Student: The surface this nanobody is to cover is mostly helical, with some adjoining loop, and mixes hydrophobic and charged side chains. It belongs to a HigA family addiction module antidote protein from Chloroflexota.

The target, possibly one domain of that protein: MATEVFESGPVDAPVHPGEILGEELEARGLSPRELALQMGRPARAIVEIVRCRRAISPTTALDLERVLGVPARLWMNLQAFYSLDMARLRRENTA

The starting binder: EVQLVESGGGVVQPGGSLRLSCVASRILYSGDFMAWYRQTPGNQRDWLATIYDDNETIYADSVKGRFTVSRDNAKNTVYLQMNSLRPEDTALYYCRDFRRSYWGQGTLVTVSS

Modelled complex:
């Protein structure tokens, strides 16, 4: 079976960065509410991200870096790839 | 089924080196974010390093300068080169596929004098 070297193509079920954040919180024993408190952000904003209903903004990514030690650039790249994958899926489904 | 399999763990003396491998059951290429984590007993998993687009890498401060992550997409493999190992590096080391949220089973590294 031949292996091609391409940019990662779209996936059928793209992973929202909130899933990654939720796993980071579980690993740390930290609730979304506790994280929000440490970030100085409303709990609803963090809960919505973890439930995959809200995008990670640059401001949020910087706060995540400060509190969790995971670089803001990583959060922003995860968000960008998710958004692109979803846009591709939406276009495929409107034909 | 997508899986990540870590290997290369073992027992090494302080100051020694070890190279870990993570083989993916799927094709990897430059757009995929692959990361290494570790976990010590009684503690949470800690992020160590990520390799992503253009082979750019990001490291946690605790390992910067000592650990190097790399990848060979033709082999669907990510590596962690660990140098100048210390007893506090003793841990179970995990590979993670960030974009698809998969974890490996871990490989044990023990640094003891």
């Amino acid at each position: 079976m031949a292996t091609e070297v391409f940019e990662s193509g779209p996936v059928d079920a793209p992973v929202h960065p909130g899933e990654i954040l939720g796993e980071e919180l579980e690993a740390r024993g930290l609730s979304p509410r506790e994280l929000a408190l440490q970030m100085g952000r409303p709990a609803r904003a963090i809960v919505e991200i973890v439930r995959c209903r809200r995008a990670i903004s640059p401001t949020t990514a910087l706060d995540l870096e400060r509190v969790l030690g995971v670089p803001a650039r990583l959060w922003m790249n995860l968000q960008a790839f998710y958004s692109l994958d979803m846009a591709r899926l939406r276009r495929e489904n409107t034909a | 089924e997508v899986q990540l399999v870590e290997s290369g763990g073992g027992v090494v003396q302080p100051g020694g080196s070890l190279r870990l491998s993570c083989v993916a059951s799927r094709i990897l290429y430059s757009g995929d974010f692959m990361a290494w984590y570790r976990q010590t007993p009684g503690n949470q998993r800690d992020w160590l390093a990520t390799i992503y687009d253009d082979n750019e890498t990001i490291y946690a401060d605790s390992v910067k300068g000592r650990f190097t992550v790399s990848r060979d997409n033709a082999k669907n493999t990510v590596y962690l080169q660990m140098n100048s190992l210390r007893p506090e590096d003793t841990a179970l080391y995990y590979c993670r596929d960030f974009r698809r949220s998969y974890w490996g089973q871990g490989t044990l590294v023990t640094v003891s004098s």

How should I read the comparisons?

Tutor: Every structure and every verdict on binding is a prediction from a modelled interface, with nothing measured. Each variant is compared with the template, meaning the best design so far. Numbering runs sequentially along each chain and follows no antibody scheme.

Student: What does F33→L in the binder's CDR1 do?

Tutor: Predicted binding is unchanged. Neither the starting design nor this variant can be placed reliably on the target, so there are no contacts to compare. The template stays.

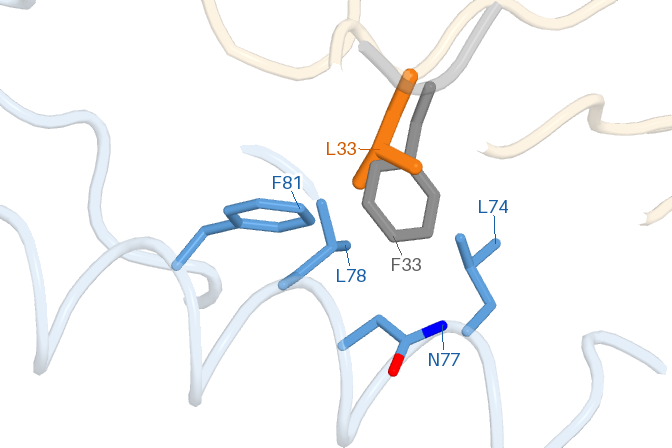
F33→L is shown near target L74, N77, L78 and F81, with the old side chain gray, the new one orange and target residues blue. Throughout, dashed lines are the polar contacts of just the one model drawn; the discussion ignores those that don't recur across predictions.

Student: And F33→H?

Tutor: That ranks worse. Histidine offers a smaller, more polar ring, but without a dependable model of the complex, the cause is unclear.

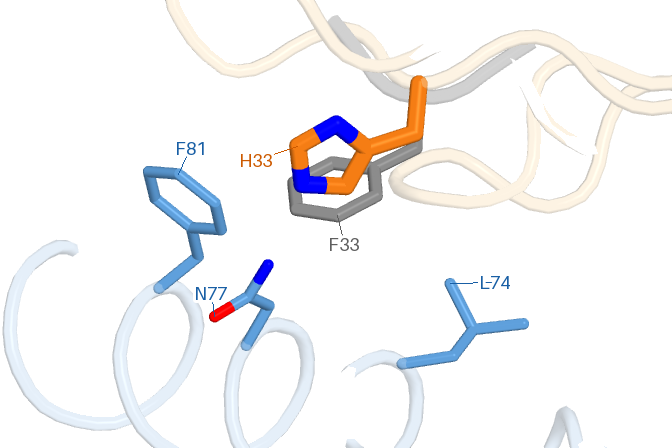
F33→H is shown with target L74, N77 and F81.

Student: What about Y29→M in CDR1 with F98→W in CDR3?

Tutor: The pair is predicted to be neutral and is not kept. One ring becomes a flexible chain and another grows, while the binder's placement remains uncertain.

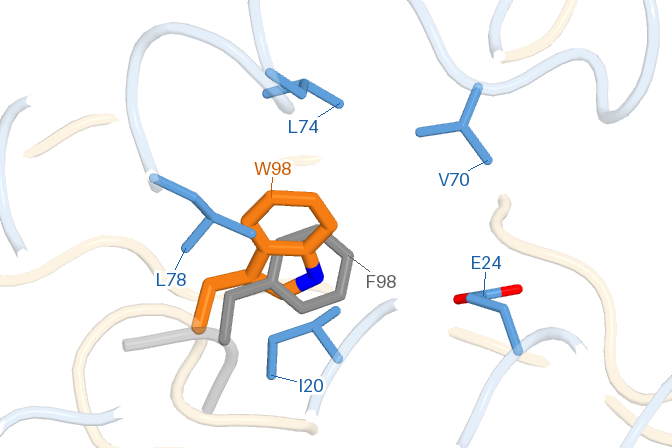
F98→W is shown among target I20, E24, L74 and L78.

Student: And D32→E in CDR1 with Y52→R in CDR2?

Tutor: This ranks about the same, so the template stays. Lengthening an acid and exchanging an aromatic ring for a positive charge yields no trustworthy contacts.

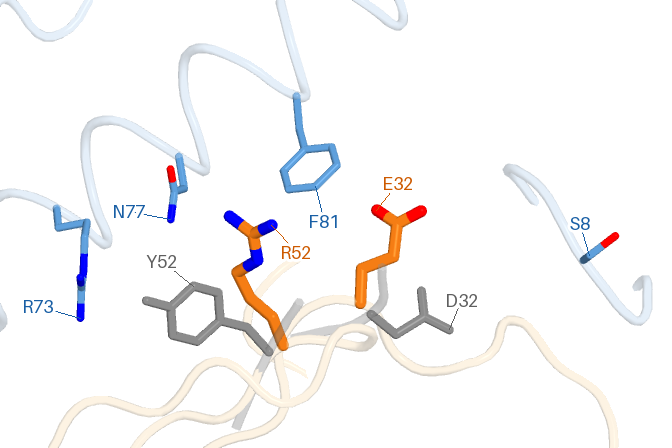
D32→E and Y52→R appear with target S8, R73, N77 and F81.

Student: What happens with I58→D in CDR2?

Tutor: The variant is predicted to bind more tightly and becomes the template. The binder now has a well-defined placement, with its D58 against target P71. Target R73 is nearby, so an acid plausibly suits this spot better than a hydrophobic isoleucine.

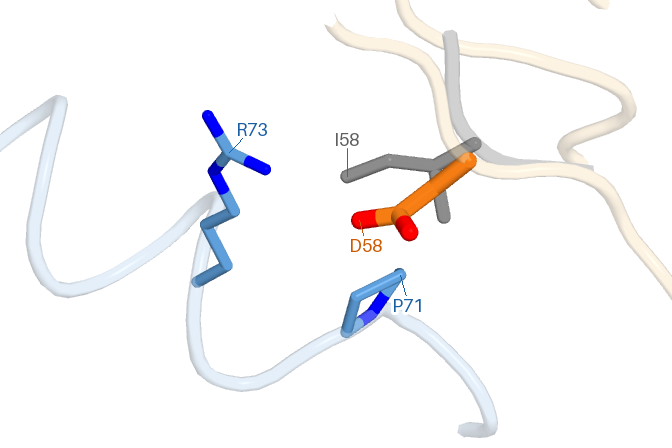
I58→D is shown beside target P71 and R73.

Student: How do Y52→K and F98→I fare together?

Tutor: Predicted binding is greatly reduced. In the template, binder Y52 lies against target R73, L74 and N77 and hydrogen-bonds to the L74 backbone, while binder F98 covers the target's hydrophobic I20, L74 and L78. The variant loses its reliable placement, and the blame cannot be divided between the substitutions.

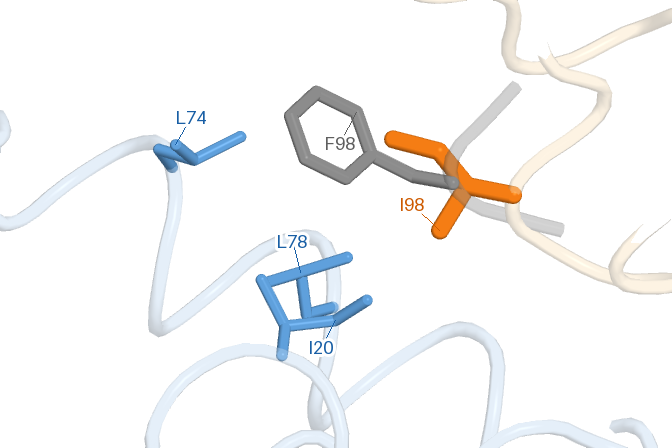
F98→I is shown with target I20, L74 and L78.

Student: What about R99→N in CDR3?

Tutor: It is predicted to bind more weakly. Binder R99 rests on target F81 and forms a salt bridge with target D85. The short, neutral asparagine does neither and only grazes target V15, suggesting that reach and charge matter here.

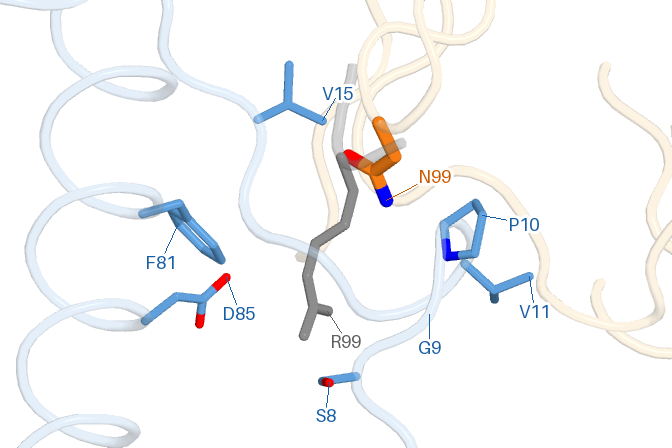
R99→N appears with target residues including V15, F81 and D85.

Student: And R99→Y?

Tutor: That ranks worse too. Tyrosine hydrogen-bonds to target D85, but the salt bridge and the packing against target F81 go, as does a hydrogen bond from binder R100 to the backbone of target P10. Merely reaching the acid seems insufficient.

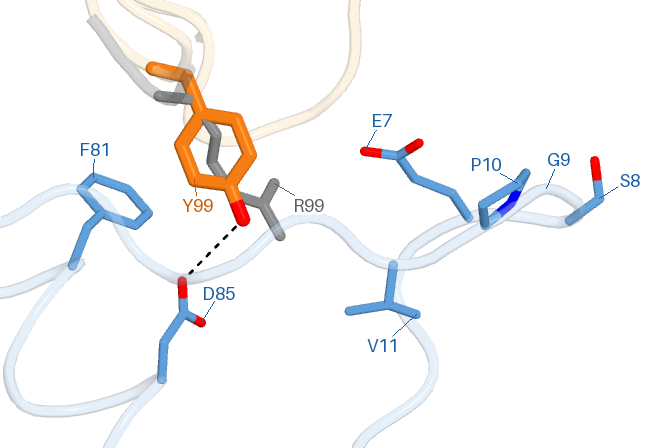
R99→Y appears with target residues including P10, F81 and D85.

Student: What does E56→Q in CDR2 do?

Tutor: Predicted binding is unchanged. The binder's salt bridge to target R73 gives way to a hydrogen bond and packing with the same arginine, which may compensate. The template keeps E56.

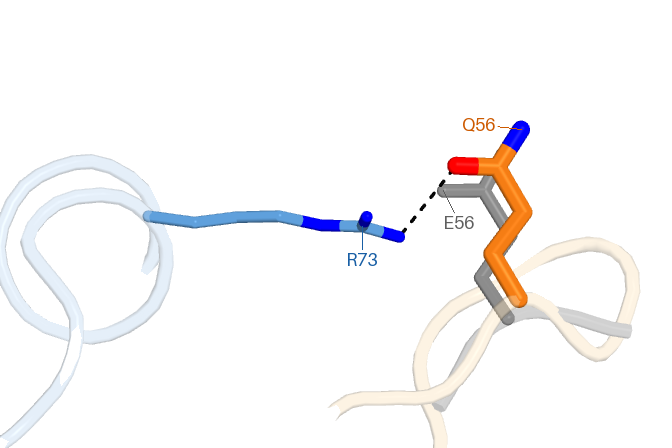
E56→Q is shown beside target R73.

Student: And Y52→V with R99→S?

Tutor: The pair is predicted to be deleterious. Both side chains shrink, and the binder can no longer be positioned with confidence. Valine cannot supply tyrosine's hydrogen bond to target L74, nor serine the salt bridge to target D85, so either loss could contribute.

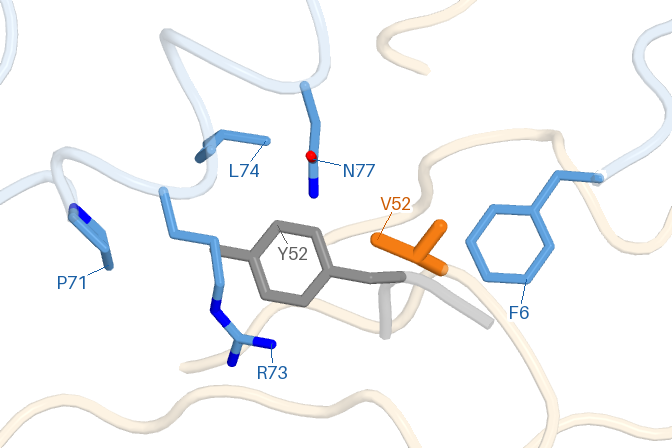
Y52→V appears with target residues including R73, L74 and N77.

Student: What about F98→L with S101→G, both in CDR3?

Tutor: Predicted binding is greatly improved, and both enter the template. Binder L98 keeps only target L78 of the three hydrophobic residues the phenylalanine touched. Binder G101 just brushes target V15, where serine packed, and gives up a hydrogen bond to target E23.

Elsewhere, binder W47 and T50 gain contact with target L74, binder Q44 trades target R28 for E26, and binder Y37 loses its hydrogen bond to target E24. Smaller side chains may let neighbouring parts of the binder settle onto the target, but neither substitution can be credited alone.

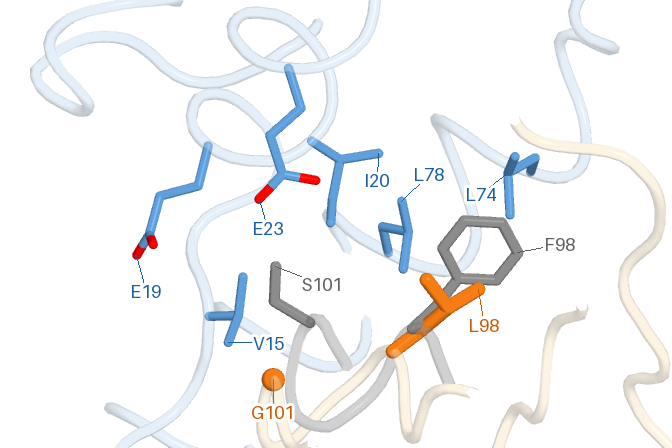
F98→L and S101→G appear with target residues including V15, I20, E23, L74 and L78.

Student: What does F33→L do on this template?

Tutor: Here it ranks better and is carried forward. Leucine touches target N77, L78 and F81, just as phenylalanine does, while binder Y29 and R100 lose contacts with target G9 and P10, respectively. Those contacts do not explain the gain. The same substitution is neutral in the starting design, so its effect evidently depends on the rest of the binder.

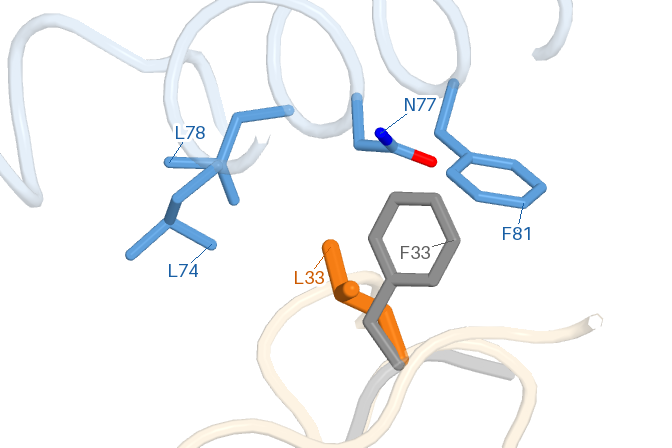
F33→L is shown with target L74, N77, L78 and F81, the old binder overlaid on the new pose.

Student: And D58→E?

Tutor: Predicted binding is reduced. In the current template, binder D58 both touches target P71 and forms a salt bridge with target R73. Glutamate keeps only the proline contact. The backbone of binder T57 also loses its hydrogen bond to that arginine, and binder L33 loses target N77. A new salt bridge from binder D54 to target R73 apparently fails to compensate, so the acid's length seems to matter.

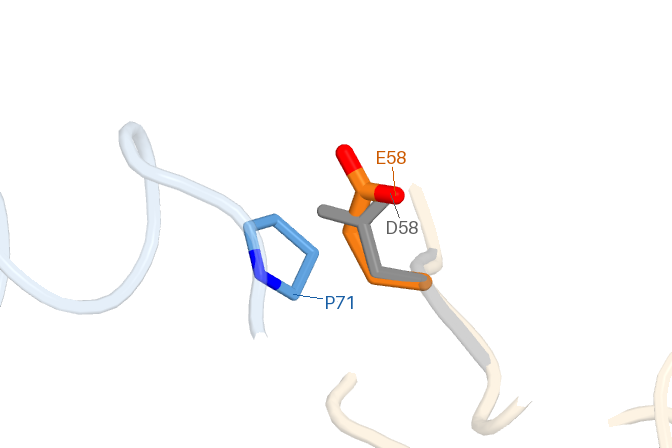
D58→E is shown beside target P71, the old binder overlaid on the new pose.

Student: What about Y52→F?

Tutor: It is predicted to bind much more weakly. The ring still lies against target R73, L74 and N77, but without the hydroxyl there is no hydrogen bond to the L74 backbone. Binder Y29 and W47 even gain contacts, which makes that missing bond the likeliest cause.

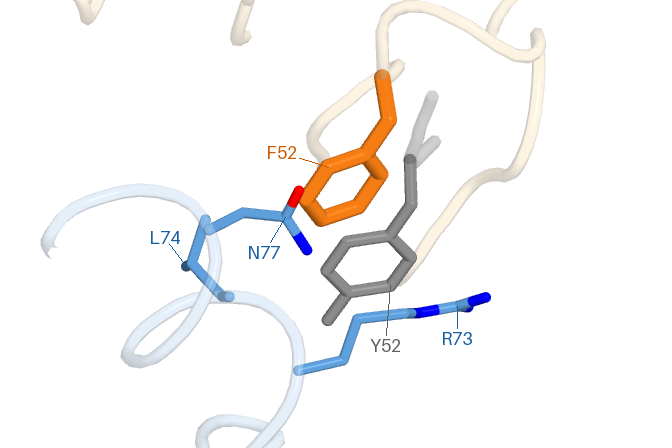
Y52→F is shown with target R73, L74 and N77.

Student: How does T50→R in CDR2 fare?

Tutor: It ranks far worse. Arginine keeps threonine's contact with target L74, reaches target I20 and forms a salt bridge with target E24. However, the binder shifts: its Q44 leaves target E26 and A27, its L33 trades target N77 for L74, and its Y37 meets target E23. The bulky side chain probably disturbs the overall fit more than the new contacts repay.

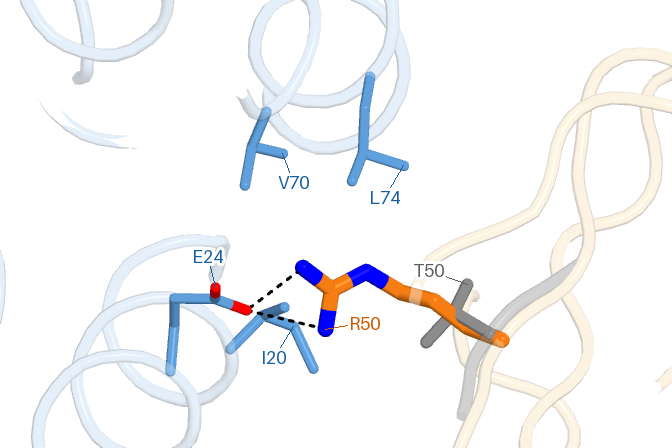
T50→R is shown with target I20, E24, V70 and L74, the old binder overlaid on the new pose.

Student: And R99→G?

Tutor: This is predicted to be strongly deleterious. The main-chain hydrogen bond to the backbone of target V15 survives, but the contacts with target F81 and D85 vanish. Removing the positive charge near target R88 should ease some repulsion, yet that seems to count for less. Glycine may also loosen the loop.

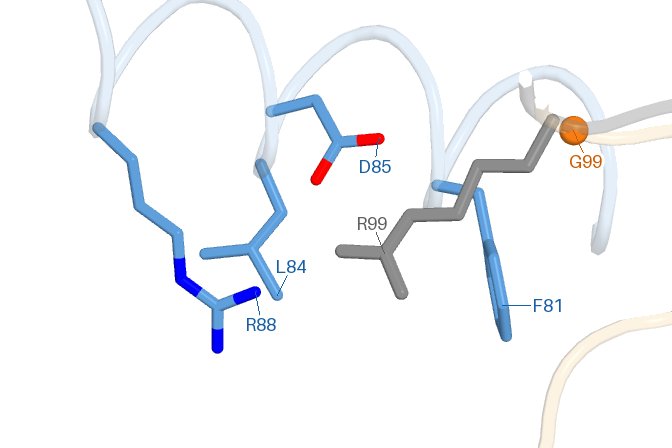
R99→G is shown with target F81, L84, D85 and R88.

Student: What does D53→I in CDR2 do?

Tutor: It is predicted to be neutral and is not kept. Binder D53 only skims target F81, and isoleucine makes no lasting contact, though binder L33 gains target L74. Such a peripheral position may explain the tolerance for very different chemistry.

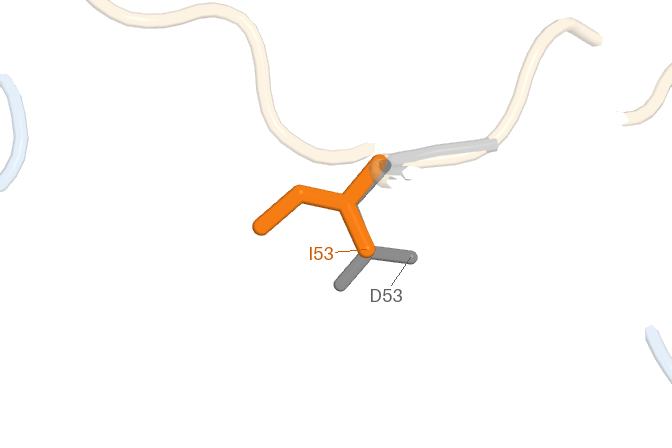
D53→I is shown with the old binder overlaid on the new pose and no target residue close enough to draw.

Student: What about D32→M with R99→L?

Tutor: Predicted binding is sharply reduced. Methionine loses the contact that binder D32 makes with target F81. Leucine still touches that ring but lacks the salt bridge to target D85 and the backbone bond to target V15, and the whole binder shifts. This fits the other substitutions at binder position 99, though D32→M may share responsibility.

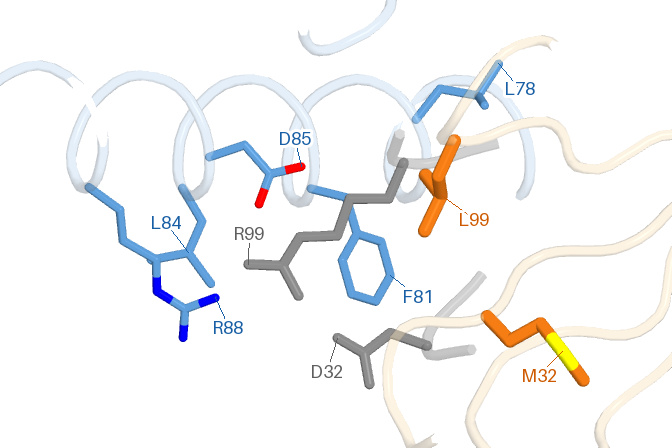
D32→M and R99→L appear with target residues including F81, D85 and R88.

Student: And Y52→E?

Tutor: That ranks far worse. Glutamate hydrogen-bonds to target N77 but gives up the ring's packing and the bond to the target L74 backbone. Binder L33, W47 and T57 also lose contacts with target N77, P71 and R73, respectively, although binder E56 gains packing against that arginine. The tyrosine seems to support its neighbours as well.

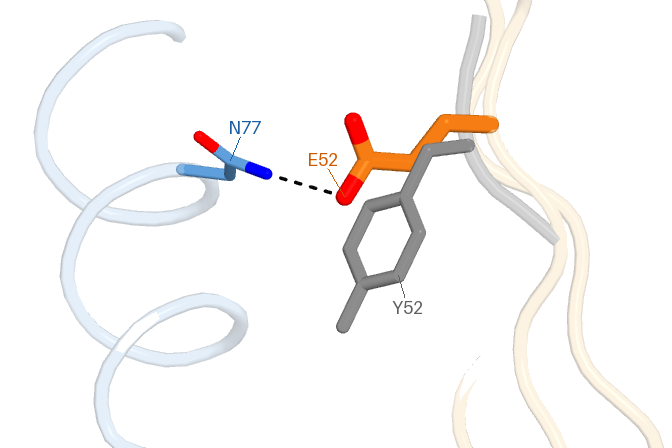
Y52→E is shown beside target N77, the old binder overlaid on the new pose.

Student: Which design is best overall?

Tutor: The template carrying F33→L, I58→D, F98→L and S101→G. It is predicted to bind far more tightly than the starting design, and its interface is modelled with confidence.

Its sequence: EVQLVESGGGVVQPGGSLRLSCVASRILYSGDLMAWYRQTPGNQRDWLATIYDDNETDYADSVKGRFTVSRDNAKNTVYLQMNSLRPEDTALYYCRDLRRGYWGQGTLVTVSS

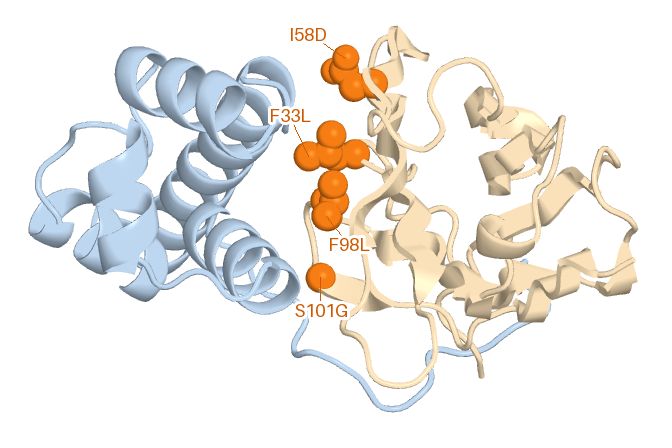
The whole final complex is shown with the target pale blue, the binder pale orange and the side chains that differ from the start as orange spheres.

Student: So what does this target want from a binder?

Tutor: The predictions favor three side chains that combine packing with a polar bond. Tyrosine at binder position 52 lies along target R73, L74 and N77 and bonds to the L74 backbone. Arginine at binder position 99 spans target F81 and D85. Aspartate at binder position 58 meets target P71 and R73.

Around them, the predictions favor moderate bulk over the target's hydrophobic L74, L78 and F81: binder L33 and T50, plus L98 when paired with G101. In the model, the binder's framework also contributes, with W47 on target P71 and L74 and Q44 on target E26 and A27, while R96 in its CDR3 pairs with target E23, though no variant tests these three. Binder positions 53 and 56 each tolerate the one substitution tried.

The predictions argue against removing the binder's Y52 hydroxyl or ring, replacing its R99, lengthening its D58 or putting arginine at its position 50, even when the change offers a new salt bridge.